The binder covered a patch of loops on YuzD, a putative disulfide oxidoreductase from Bacillus subtilis, together with a short stretch of strand and a few helical residues. This surface combined aromatic rings with acidic side chains and lysines.

Target sequence: MMKPVMLSVYGAENVCASCVNMPTAKDTYEWLEAALKRKYPNQPFEMQYIDIHEPPDNEHAKELAEKIRNDEYFYPLVLVEDKIVGEGNPKLKDVYEEMEKHGYTENR

Starting minibinder, 89 residues: SDPELRALIREALDDFAAYAAQIYAMVGRKIEEGEREGALEAAEAAAERFLRRLREDLEGHPEHREEILSLIAFQFRMELEEIRRMLAQ

A model of the two together, with the target as the first chain:
């Protein structure tokens, strides 16, 4: 059995008034999780949500969170393993394409 | 015209519009915070990231790729000119 891939969603709370109707990064995490479970129901994967103000204790996540805080990337930022597959407005198609490179197959 | 080309253009323009909205939000935040320095450079870097990704996404459509990239690059030029005007105020 191949090792489950890790998907990461980086974000923060959105507090601006003009953003009240926009999906939060947590909303993106939940959408993505539900969609991936539906598309790959028998192929396990792992997901994590990373708050850019409180990243986990590893160098890659801390570096990327700092870049987002410095406006070098927009959030929600979505990764499959170490590959950025979505920035700001992630699309399921792009996530699916990267998952398939890792051996995931629809409805297995 | 070509239905495939029209569909690809529509998708690229929709993606562009969503991404441009985030660029404007970033620039607006920098203006409100008094951090105008570097805002245009950050907007230009974001546009370049989008175009690089769009080129990768269009590798399966080589007959249409350059036309679509030119259209989106022109759209970004229009938005970057507007941003430059905003920053000059």

In the starting design, binder helices 1 and 2 gathered around target Phe74, while salt bridges reached target Asp71, Glu87, Lys91 and Asp94. All structures and binding outcomes here were predicted computationally, and none was measured in an assay. Each mutant was compared with the parent sequence, meaning the best design up to that point, and all changes were in the binder.

Ala42 to Lys with Glu79 to Arg ranked better, and both changes were carried forward. On helix 2, Ala42 had made no lasting contact, whereas the longer lysine hydrogen-bonded to the backbone of target Asn70 and lay against target Asp71. Position 79, on helix 3, stayed out of the interface. A positive side chain beside an acidic loop was therefore the likelier cause, although neither change was tried alone.

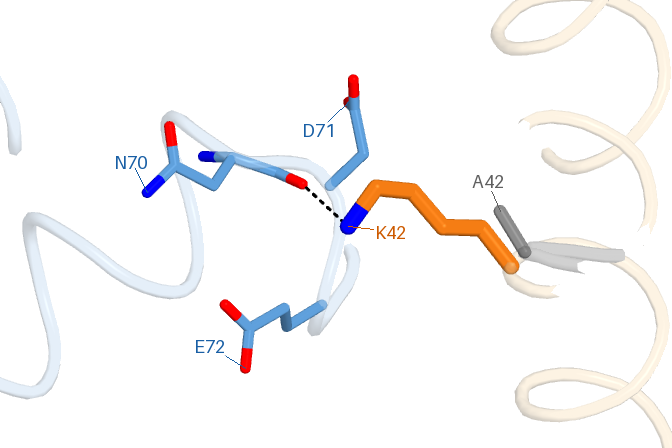
Ala42 to Lys, with the old side chain in gray, the new one in orange, and target Asn70, Asp71 and Glu72 in blue. The close-ups each come from a single predicted structure, whose polar contacts are dashed; the text goes by what most predictions agree on, which may be fewer bonds.

Tyr19 to Leu scored slightly below the parent sequence and was dropped. The tyrosine, on helix 1, had touched target Phe74 and Glu87 and hydrogen-bonded to the latter. Leucine, shorter and without a polar group, kept only the Phe74 contact.

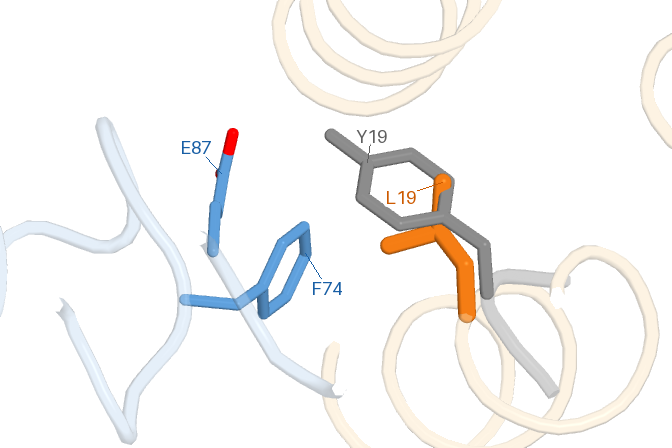
Tyr19 to Leu, shown with target Phe74 and Glu87.

Gln22 to Tyr with Arg49 to Lys gave a poorer predicted binder and was not kept. On helix 1, tyrosine exchanged glutamine's hydrogen bond to the target's Tyr75 backbone for one to its Asn89 backbone, and spread from Phe74 onto target Met22, Pro76 and Gly88. On helix 2, lysine preserved arginine's bond to the target's Glu72 backbone and its salt bridge with Glu87, but no longer rested on target Tyr73. Arginine's flat guanidinium group may have suited that ring better.

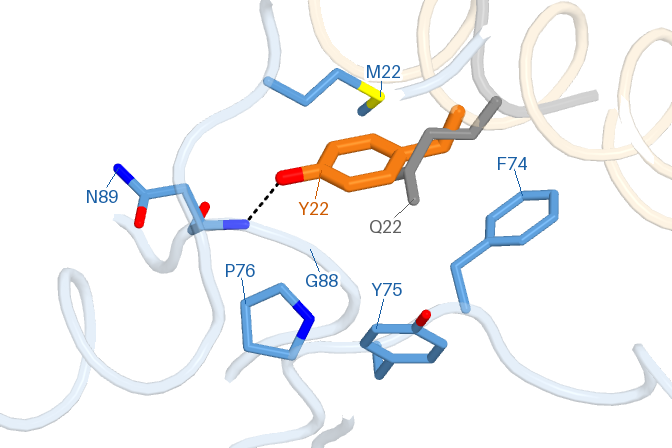
Gln22 to Tyr, shown with target Met22, Phe74, Tyr75, Pro76, Gly88 and Asn89.

Gln22 to Asn with Arg29 to His ranked about level with the parent sequence, which stayed in place. Asparagine still met target Phe74 and hydrogen-bonded to target Asn89 instead of Tyr75. Further along helix 1, histidine gave up arginine's salt bridge with target Asp71, suggesting that this bridge was either dispensable or compensated for.

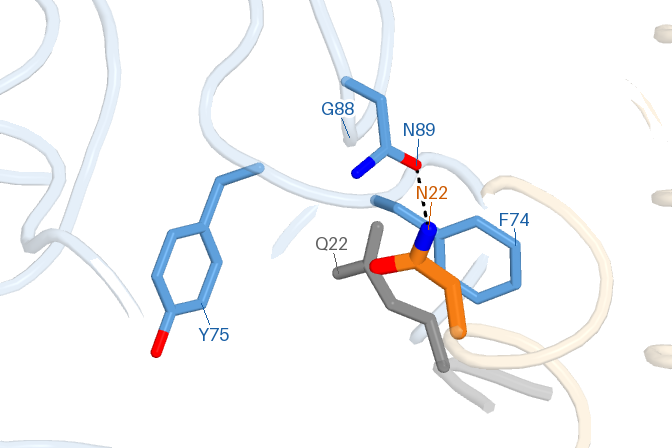
Gln22 to Asn, with target Phe74, Tyr75, Gly88 and Asn89.

Gln22 to Met scored about the same as the parent sequence and was set aside. The nonpolar side chain lay against target Phe74 and Gly88 without bonding to the target's Tyr75 backbone. Packing could apparently stand in for that hydrogen bond.

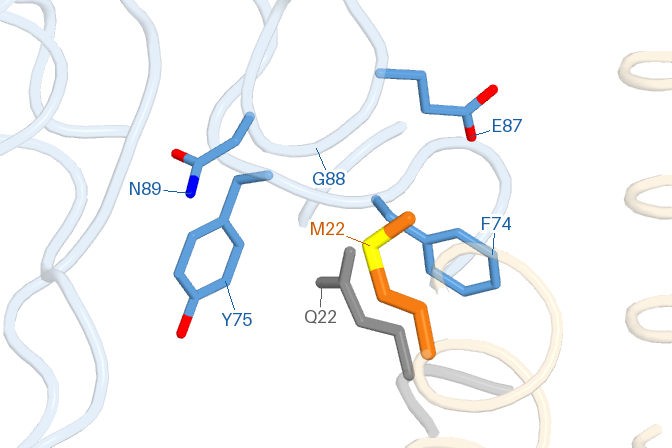
Gln22 to Met, with target Phe74, Tyr75, Glu87, Gly88 and Asn89.

With Lys42 to Glu, the mutant was expected to be a far weaker binder, and it was discarded. The bond to the target's Asn70 backbone disappeared, and a negative charge now sat near target Asp71. Binder Lys30 also lost its packing against Asp71, as did binder Met26 against target Phe74. Repulsion from the acidic loop was a plausible cause, consistent with the earlier gain when lysine arrived here.

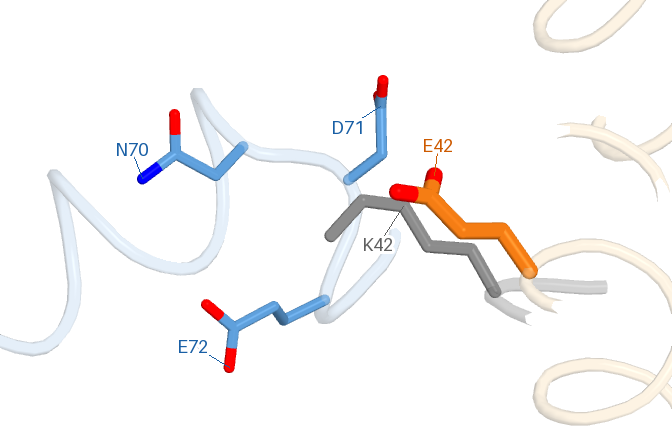
Lys42 to Glu, shown with target Asn70, Asp71 and Glu72.

Tyr19 to Phe with Arg49 to Lys ranked far worse and was dropped. Lacking the hydroxyl, phenylalanine lost target Glu87 while keeping Phe74, and lysine again lost target Tyr73. Binder Gln22 no longer bonded to target Tyr75, and binder Met26 left Phe74. Both mutants carrying Lys49 had thus fared poorly, which cast suspicion on that change without isolating it.

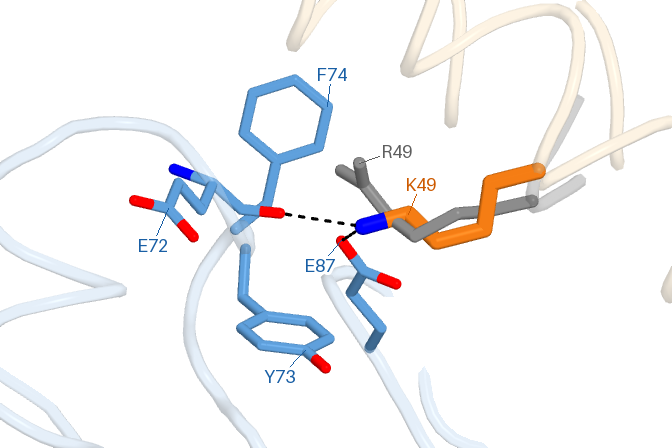
Arg49 to Lys, with target Glu72, Tyr73, Phe74 and Glu87.

Met26 to Thr with Arg29 to Thr scored far below the parent sequence and was not kept. Methionine had spanned target Asp71 and Phe74 from helix 1, but the short threonine reached only Asp71, and position 29 lost its salt bridge to that aspartate. Since losing Arg29 had been tolerated before, position 26 was the stronger suspect. Threonine's branched side chain also suits helices poorly, so either change could have contributed.

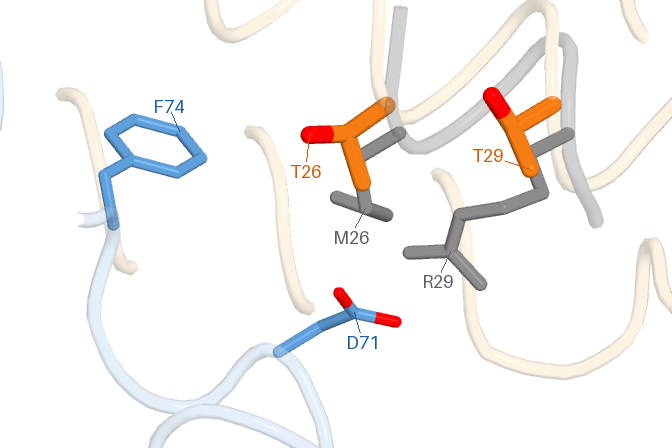
Met26 to Thr and Arg29 to Thr, with target Asp71 and Phe74.

Lys42 to His with Ala46 to Phe produced a far poorer predicted binder, which was discarded. In the parent sequence, Lys42 had engaged target Asn70 and Asp71, while Ala46, one turn along helix 2, sat against target Phe74. The mutant could not be placed reliably on the target, so its contacts were unknown. A bulky ring may have crowded Phe74, and losing the lysine may also have mattered.

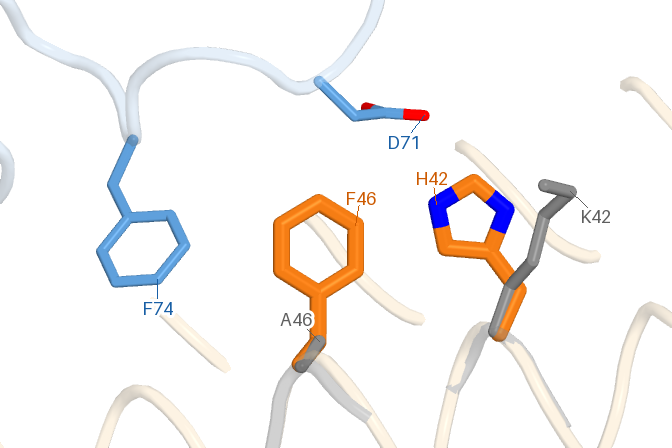
Lys42 to His and Ala46 to Phe, with the old binder laid onto the new pose and target Asp71 and Phe74 drawn.

Asp15 to Arg with Gln22 to Tyr ranked about the same, leaving the parent sequence in place. On helix 1, aspartate's salt bridge with target Lys91 gave way to neighbouring positive charges. Tyr22 covered target Met22, Phe74 and Gly88 and bonded to the Asn89 backbone, while binder Arg53 gained a salt bridge with target Asp94. Gains and losses may have cancelled, or each may have been small.

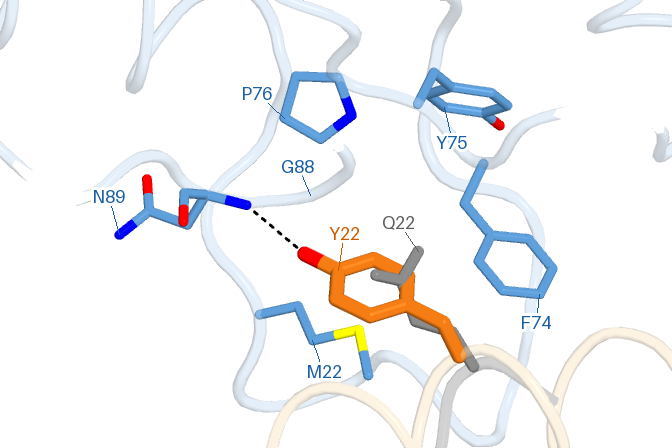
Gln22 to Tyr, with target Met22, Phe74, Tyr75, Pro76, Gly88 and Asn89.

Tyr19 to Asn scored slightly above the parent sequence and replaced it. Asparagine only grazed target Phe74 and lost the hydrogen bond to target Glu87, and binder Met26 also slipped off Phe74. The contacts did not explain this gain, but the tyrosine's bond to Glu87 was evidently not required.

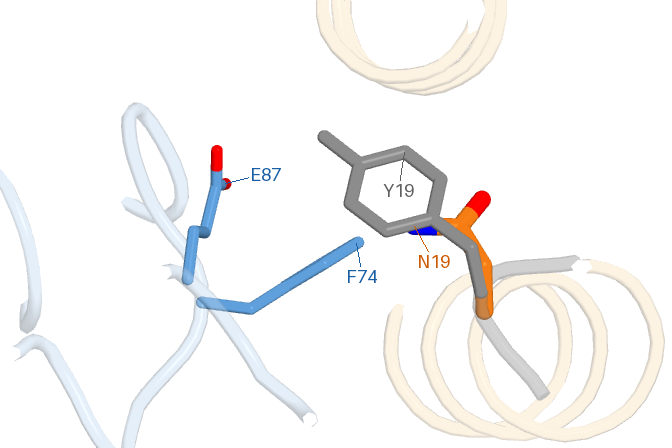
Tyr19 to Asn, shown with target Phe74 and Glu87.

Arg53 to Trp with Asp57 to His, both on helix 2, ranked on a par with the new parent sequence and was set aside. Position 53 moved from target Ile84 and Val85 to lie against target Lys91 and hydrogen-bond to Asp94. Asp57 had formed a salt bridge with Lys91 and a backbone hydrogen bond with target Lys93, but sat near the like-charged Asp94. Histidine removed that charge, yet only brushed Lys93.

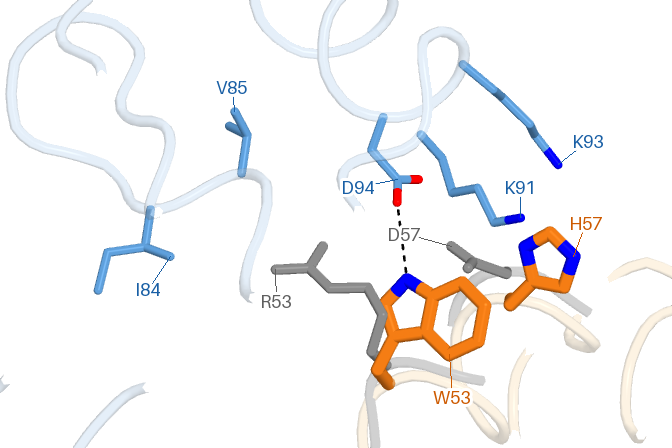
Arg53 to Trp and Asp57 to His, with target Ile84, Val85, Lys91, Lys93 and Asp94.

Ala18 to Gln with Asp57 to His was a slightly better predicted binder, and both changes were carried forward. On helix 1, glutamine settled against target Met22 and Asn89, which alanine had scarcely reached. With binder Arg53 retained, His57 now nestled among target Lys91, Lys93 and Asp94, keeping the backbone bond with Lys93 and hydrogen-bonding to Asp94. Fuller packing, relief of charge repulsion or both could have produced the gain.

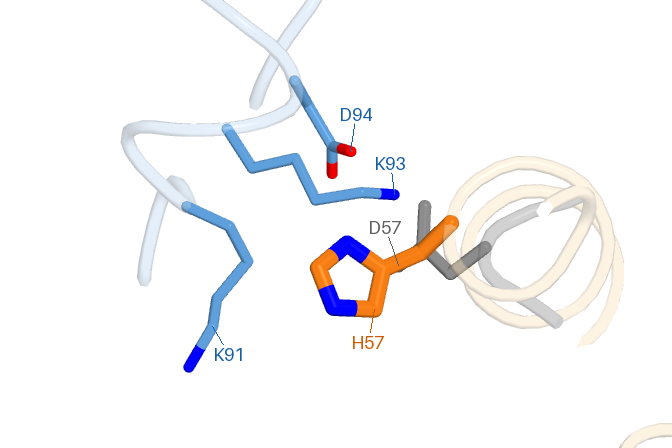
Asp57 to His, shown with target Lys91, Lys93 and Asp94.

Gln18 to Arg scored about level with the parent sequence and was not adopted. Arginine lay against target Met22 and Asn89 just as glutamine had, so the added charge seemed to offer little here.

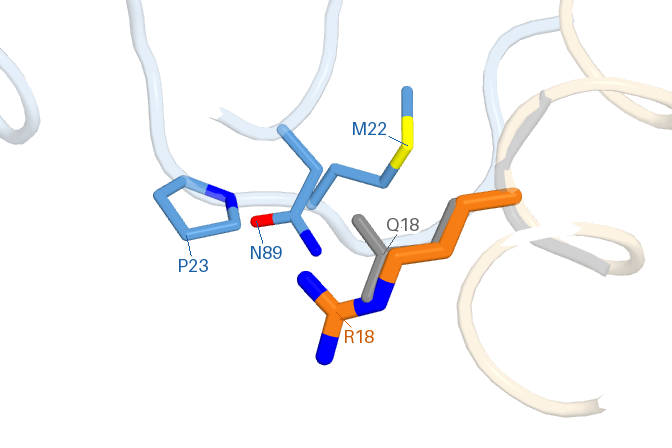
Gln18 to Arg, with target Met22, Pro23 and Asn89.

Arg53 to His with His57 to Arg was expected to be a weaker binder and was dropped. Arg53 had only skimmed the target strand from Ile84 to Glu87, whereas His53 touched and hydrogen-bonded to target Asp94. Arg57 formed a salt bridge with Asp94 but lost histidine's contacts with target Lys91 and Lys93. Binder Glu11 also lost its bridge to Lys91, suggesting that the new bonds did not repay a looser fit around that lysine.

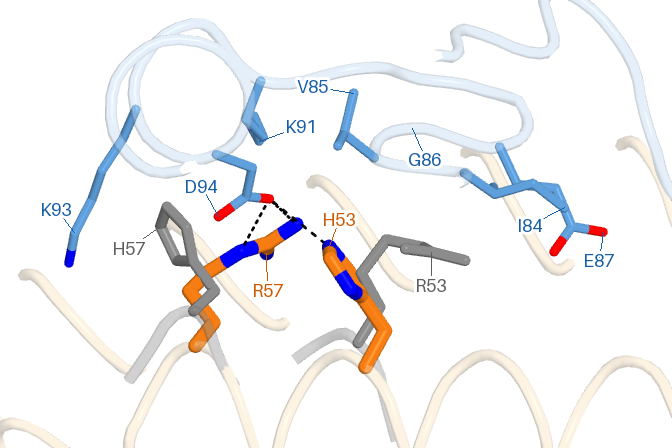
His57 to Arg and Arg53 to His, with the target strand from Ile84 to Glu87 and target Lys91, Lys93 and Asp94.

The best design carried Ala18 to Gln, Tyr19 to Asn, Ala42 to Lys, Asp57 to His and Glu79 to Arg. It ranked far better than the starting design, and its interface was predicted with confidence.

Final sequence: SDPELRALIREALDDFAQNAAQIYAMVGRKIEEGEREGALEKAEAAAERFLRRLREHLEGHPEHREEILSLIAFQFRMRLEEIRRMLAQ

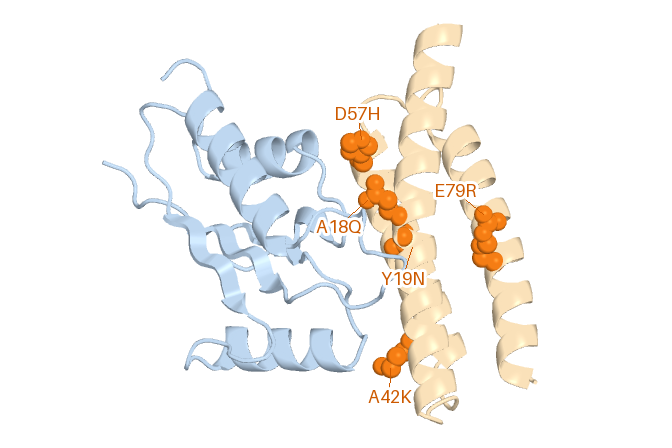
The whole final complex, with the target in pale blue, the binder in pale orange, and side chains that differ from the start as orange spheres.

Overall, the predictions favored positive side chains facing the target's acidic loop: lysine at binder position 42 beside target Asn70 and Asp71, supported by binder Arg29 and Lys30, and probably arginine at 49, spanning target Glu72, Tyr73 and Glu87. Target Phe74 was enclosed by the binder's nonpolar Ile23, Met26 and small Ala46, along with position 22, where glutamine and methionine served about equally. Binder Glu11 and Asp15 paired with target Lys91. Asparagine at 19 was slightly favored, as was glutamine at 18 together with histidine at 57.

The clearest thing to avoid was a negative charge at binder position 42. On the evidence of paired changes only, the predictions also disfavored lysine at 49, threonines at 26 and 29, histidine at 42 with a bulky ring at 46, and histidine at 53 with arginine at 57.